Student: The target is a DUF427 domain-containing protein from Rhodospirillales: MGNTNSNSGPGYAKHPDHKVIVERHPGRHRIVINGEVVADSSDTLLMNESGYERVHYFPCKDVRMDMMPSNTHHTFCPFKGEASYWDFDASGGLVENAAWGYLEPFDEVSELKGFVAFDTEKIDEIIFG

The starting binder is an antibody Fv, numbered sequentially along each chain: VH: EVQLVESGGGLVQPDGSLRLSCAVSGYSVSKSRSMNWIRQTPGKGLEWVASVQIDGIIEYNPSVKGRITISRDGSKNTFYLQMNSLRAEDTAVYYCAKHNNPSSNKLKEVWGQGTLVTVSS VL: DIQLTQSPSSLSASVGDRVTITCRASKSDEEGPNYLLNWYQQKPGRAPKLLIYAADFLASGVPSRFSGSGSGTHFTLTISSLQPEDFATYYCQQRNSATATFGQGTKVEIK

Structure prediction before any mutation:
């Protein structure tokens, strides 16, 4: 009976060369959905993962979480963990699954805890600058 | 949903220029949108030409660097590929393609149908 | 820099057959966080369609009869039971955030 108590992603056993690199992203960044600024942060993270385009993560403290009800949708990544999803609910209508985040990310990406990313097809704009 | 339509291809003489368009529907083109250009020699292989990432970083294949420029026009919801000093080897079908992460663990790609560029004298 | 060689260049197969296509890279895809091996399907007159990314993950909407495997410099695409809509040309691609290279293609034809 093993005594392993790590929270390591199970995907790395099959793909030890898979990389997920998370770094602080300098500068101010904002997310706009339906004309509303949903996120405004200078403390974002940039994630580079094998097989994906770069993903910008926003700390929940800088996101209008009061306008973002959680839902029951979940997905699983063998490298990052189980993702939870949020809608965006404003006067312009409901935007389903506008954002996702990892409540209990695997050890390899523990920095993502307390951050959310946005579906770029469902936002008006990311402002860099 | 998201659709991409290329246009602007045609017959051009060597050393000539063309401007290709990638018209986007399904979302508004802005500074924070990515796009890739890929070309294919008729009946043969695919070659990446250029990319602009969502953070604005632009990369070009060394084989075309200095002769090709990506740009965009948000008022027309269109990306452009400006091609100058065209050579016979630039003859190809040109595609625009977009990557998207619609969820935390899925990759989605959308491609246009292509536009043919023929460089001949 | 990186060259991809597919085998075979073409093959003939019947509906229901198991088909395997290989892709060999001139060097490893372990350079950088976004450097990976993808597989595309292309039918005549149509744009390529992403099938497999990062060697063995299915793209959205791709049937489970498609699978990928491999690492380093040797990769395979397998179709477990060929269907009529699978007669197409297949390309491997190695990509990072800055560059991409495609293999020369493998044509799968009706026997």

Where do they meet?

Tutor: Heavy-chain CDR-H3 lies among target aromatics, including Y52, Y85 and W100. CDR-H1 follows the target's T120 to I126 stretch, and CDR-H2 meets its R54, H56 and F128. The light chain reaches target H15, K19, N48 to Y52 and F79. All structures and binding outcomes here are computed, not measured.

Student: The first trial is heavy-chain S104->T. This CDR-H3 serine hydrogen-bonds to target T75, K80, Y85 and Y102 and rests against W100. Would the mutation hurt the binder's grip?

Tutor: No, predicted binding holds steady, and the starting design remains our working design. Threonine only grazes target Y52, T75 and Y85, so the serine's bonds may contribute less than they seem to.

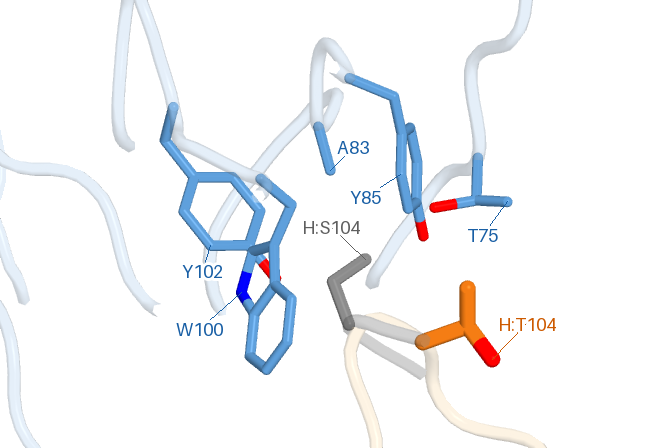
Heavy-chain S104->T near target T75, Y85, W100 and Y102, with the old side chain gray, the new one orange and target residues blue. Each close-up shows one of several predicted models, with close polar atoms joined by dashes; the text follows the consensus of the predictions, so the two can differ.

Student: Next is heavy-chain K31->S + D55->E. K31, in CDR-H1, has no stable contact, while D55, in CDR-H2, forms a salt bridge with target R54 and touches F128. How does this variant compare?

Tutor: It is predicted to bind better and becomes the working design. S31 brushes target I123 to I126, while E55 hydrogen-bonds to target H25 and H56 and still touches F128. Heavy-chain S32 and R33 lose contacts with target I126 and T120, respectively. A smaller residue at 31 or a longer acid at 55 could help, but this trial cannot separate them.

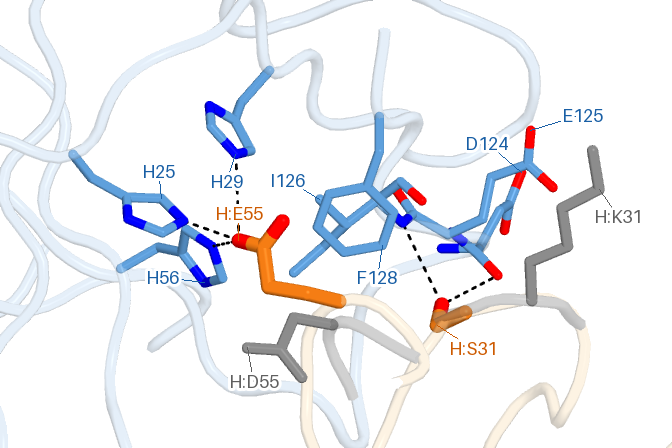
Heavy-chain K31->S + D55->E with target H25, H56, D124 to I126 and F128.

Student: Heavy-chain P102, in CDR-H3, leans on target Y52. Does P102->I reduce binding?

Tutor: No, modelled binding holds, and we keep proline. Isoleucine finds no lasting contact, but heavy-chain N100 and S104 gain hydrogen bonds to target E121 and Y102, respectively, which may compensate.

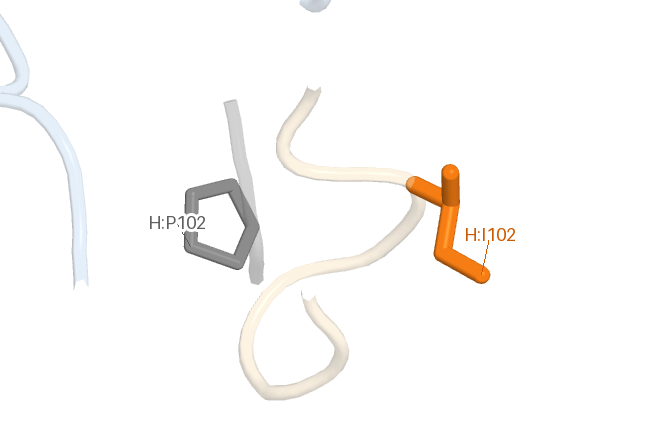
Heavy-chain P102->I, with the old binder laid onto the new pose and no target residue close enough to draw.

Student: Light-chain N34, in CDR-L1, sits against target K19. Is N34->Q better, worse or equivalent?

Tutor: Equivalent in the predictions, so asparagine stays. Glutamine hydrogen-bonds to target S50 instead, and heavy-chain N101 picks up target V55. Either neutral amide seems to suit this polar patch.

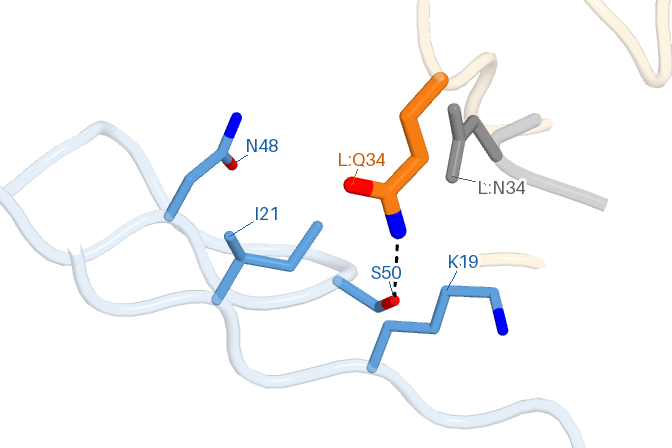
Light-chain N34->Q near target K19, I21, N48 and S50.

Student: Light-chain L36, in the same loop, covers target S50 and G51. Does L36->I make the binder less effective?

Tutor: No, it is predicted to be more effective, and I36 joins the working design. It covers the same residues, while light-chain Y53 stops packing against target Y52. The contacts don't explain the gain, though branching nearer the backbone might fit this spot better.

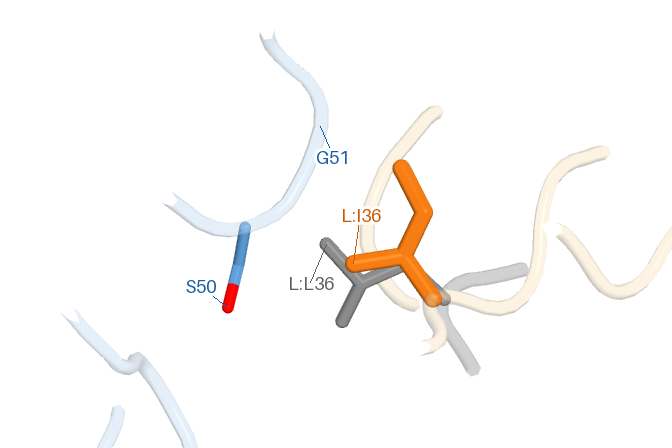
Light-chain L36->I beside target S50 and G51.

Student: Light-chain N34 now touches target K19 and S50 and hydrogen-bonds to N48. I need a binder at least as good as the working design. Does N34->D clear that bar?

Tutor: No, its predicted binding falls short, so it is dropped. Aspartate retains only the K19 contact, and heavy-chain S30 loses target E125 and I126. Unlike either amide, aspartate's side chain cannot donate a hydrogen bond, and its charge may sit poorly near target D17 and E49.

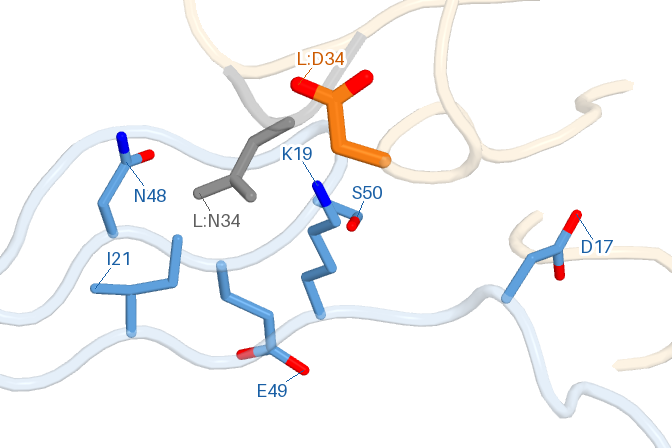
Light-chain N34->D among target D17, K19, N48, E49 and S50.

Student: Heavy-chain N105, in CDR-H3, hydrogen-bonds through its backbone to target Y52. Would N105->G weaken the grip?

Tutor: No, binding is expected to hold, and the working design is unchanged. Glycine makes no persistent contact, which suggests this position contributes little in the loop as it stands.

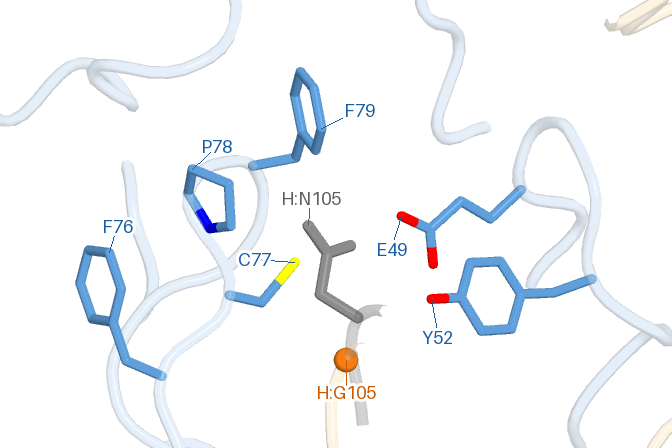
Heavy-chain N105->G near target E49, Y52 and F76 to F79.

Student: Light-chain I36 lies over target S50 and G51. How does the binder compare after I36->P?

Tutor: It is predicted to bind worse, so isoleucine stays. Proline touches S50 but loses G51. Its ring probably covers less than leucine or isoleucine does, and it may also constrain the loop awkwardly.

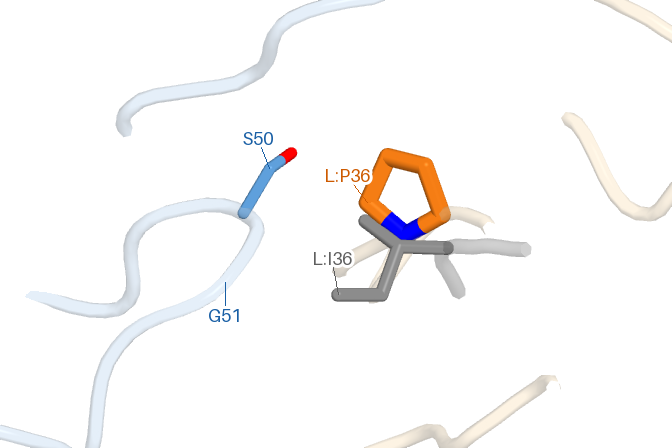
Light-chain I36->P beside target S50 and G51.

Student: Back to heavy-chain N105 and its backbone bond to target Y52. Does N105->V reduce binding?

Tutor: No, computed binding is about the same, and we keep asparagine. Valine only skims target Y52, T75 and F76. As with glycine, this version of the loop seems indifferent to the swap.

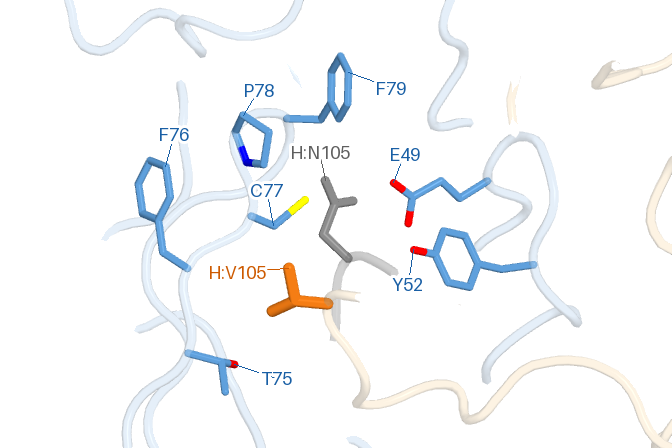
Heavy-chain N105->V near target Y52, T75 and F76.

Student: Heavy-chain E55 now makes only glancing contact with target H25, H56 and F128. Is E55->Q better, worse or equivalent?

Tutor: Worse in the predictions, so glutamate stays. Glutamine loosely touches target H25, L46, R54 and H56. The shape is similar but the charge is gone, so attraction to nearby target R54 may matter even without a steady salt bridge.

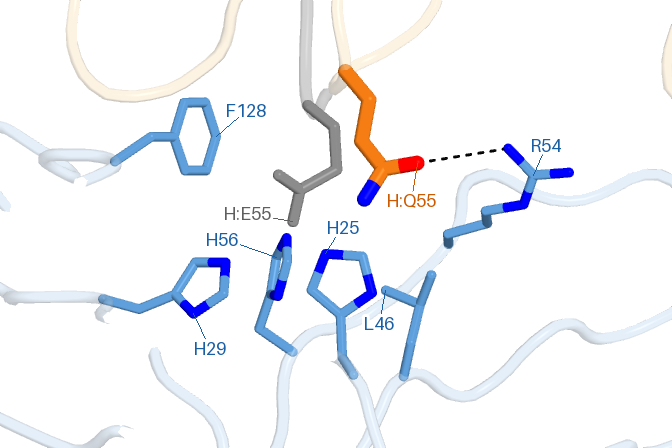
Heavy-chain E55->Q near target H25, L46, R54, H56 and F128.

Student: Heavy-chain S103, in CDR-H3, hydrogen-bonds through its backbone to target Y85 and touches W100. Does S103->P make the binder less effective?

Tutor: No, it is predicted to be far more effective and becomes the working design. Proline nestles against target A83, Y85 and W100, and its backbone hydrogen-bonds to target Y102. Heavy-chain N101 also gains contact with target Y52 and E53, including a bond to the E53 backbone. Proline rings pack well against aromatic faces, and this one may also hold the loop in a suitable shape.

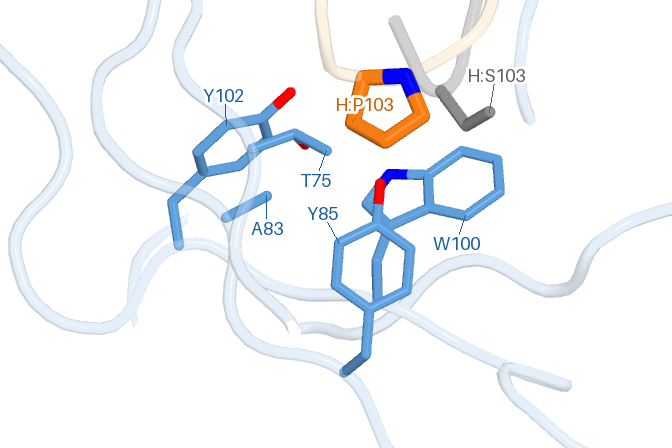
Heavy-chain S103->P among target A83, Y85, W100 and Y102.

Student: Heavy-chain S32, in CDR-H1, rests on target T120. Is S32->K at least as good as the working design?

Tutor: Yes, it matches it in predicted binding, but isn't adopted. Lysine forms a salt bridge with target E53 and touches T120 and E121. Other contacts shuffle: heavy-chain I54, for example, trades target R54 and H56 for T120. Such losses, or the cost of stripping water from the charges, may cancel the bridge's benefit.

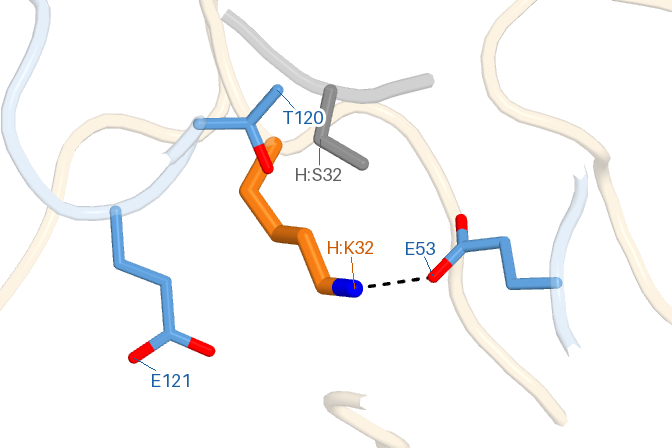
Heavy-chain S32->K with target E53, T120 and E121.

Student: With P103 in place, heavy-chain N105 hydrogen-bonds to target E49 and K80, keeps its backbone bond to Y52, and lies against Y52 and C77. Would N105->T hurt the grip?

Tutor: Yes, it is predicted to weaken binding, so N105 stays. Threonine gives up those contacts and touches only target P78. Glycine and valine were tolerated before P103 arrived, when asparagine did less. The likely difference is that there is now more to lose.

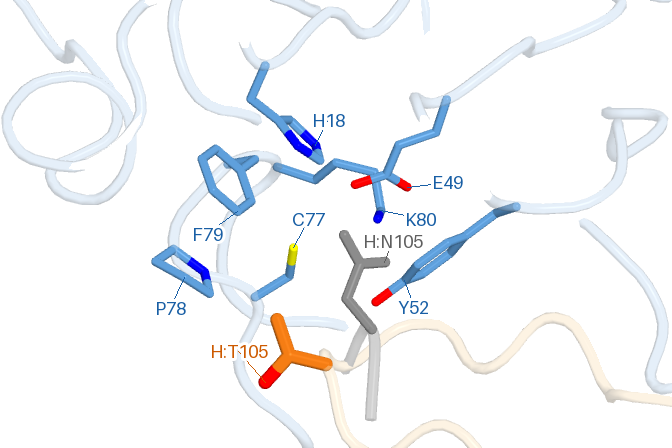
Heavy-chain N105->T near target E49, Y52, C77, P78 and K80.

Student: Heavy-chain S31 now hydrogen-bonds to the backbone of target T120 and touches I123. How does S31->M compare?

Tutor: It is predicted to bind far worse and is discarded. Methionine has no stable contact. Heavy-chain I54 loses target H56 and light-chain F57 loses target F79, although light-chain N34 gains a bond to target S50. The original lysine also found no footing, so this spot probably suits a small hydroxyl-bearing side chain better than a long one.

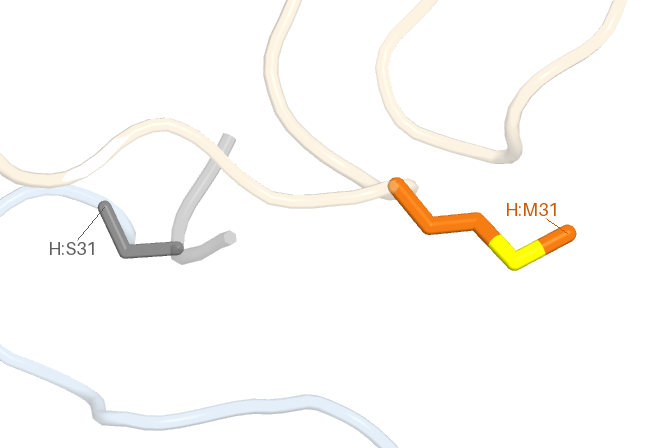
Heavy-chain S31->M, with the old binder laid onto the new pose and no target residue near enough to show.

Student: Heavy-chain N101, in CDR-H3, touches target Y52, E53 and V55 and hydrogen-bonds to the E53 backbone. Does N101->H reduce binding?

Tutor: No, predicted binding holds, and the working design stands. Histidine preserves those contacts and adds a hydrogen bond to target E49. It seems to fill asparagine's role, with no net benefit from the extra bond.

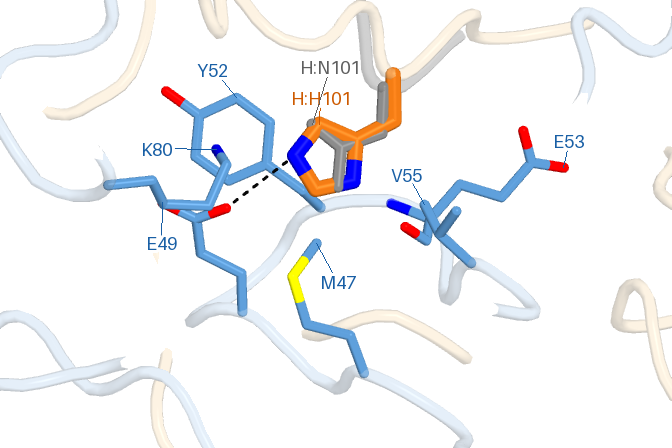
Heavy-chain N101->H with target E49, Y52, E53 and V55.

Student: Which design is best overall?

Tutor: The one carrying heavy-chain K31->S + D55->E + S103->P and light-chain L36->I. It is predicted to bind far better than the start, with a confidently modelled interface.

Its sequence is: VH: EVQLVESGGGLVQPDGSLRLSCAVSGYSVSSSRSMNWIRQTPGKGLEWVASVQIEGIIEYNPSVKGRITISRDGSKNTFYLQMNSLRAEDTAVYYCAKHNNPPSNKLKEVWGQGTLVTVSS VL: DIQLTQSPSSLSASVGDRVTITCRASKSDEEGPNYILNWYQQKPGRAPKLLIYAADFLASGVPSRFSGSGSGTHFTLTISSLQPEDFATYYCQQRNSATATFGQGTKVEIK

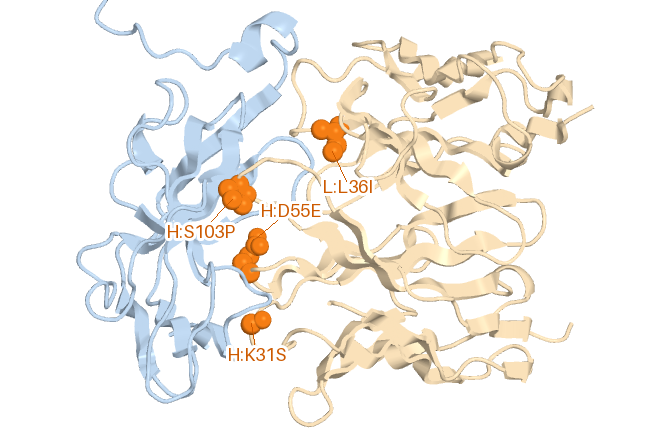
The whole final complex, with the target pale blue, the binder pale orange and side chains that differ from the start as orange spheres.

Student: So what does this target want from a binder?

Tutor: The predictions favor proline at heavy-chain 103, against target A83, Y85 and W100. Alongside it they favor asparagine at heavy-chain 105, reaching target E49 and K80, and either asparagine or histidine at heavy-chain 101, over target Y52 and E53. They also favor a small serine at heavy-chain 31, by the target's T120 backbone, and an acid at heavy-chain 55, which forms a salt bridge with target R54 in the final model. Light-chain 36 does best with isoleucine over target G51, and light-chain 34 with a neutral amide near target K19 and N48.

They disfavor methionine at heavy-chain 31, neutral glutamine at heavy-chain 55, threonine at heavy-chain 105 once P103 is present, aspartate at light-chain 34 and proline at light-chain 36. Extra polar contacts from heavy-chain 32 or 101 bring no predicted gain by themselves.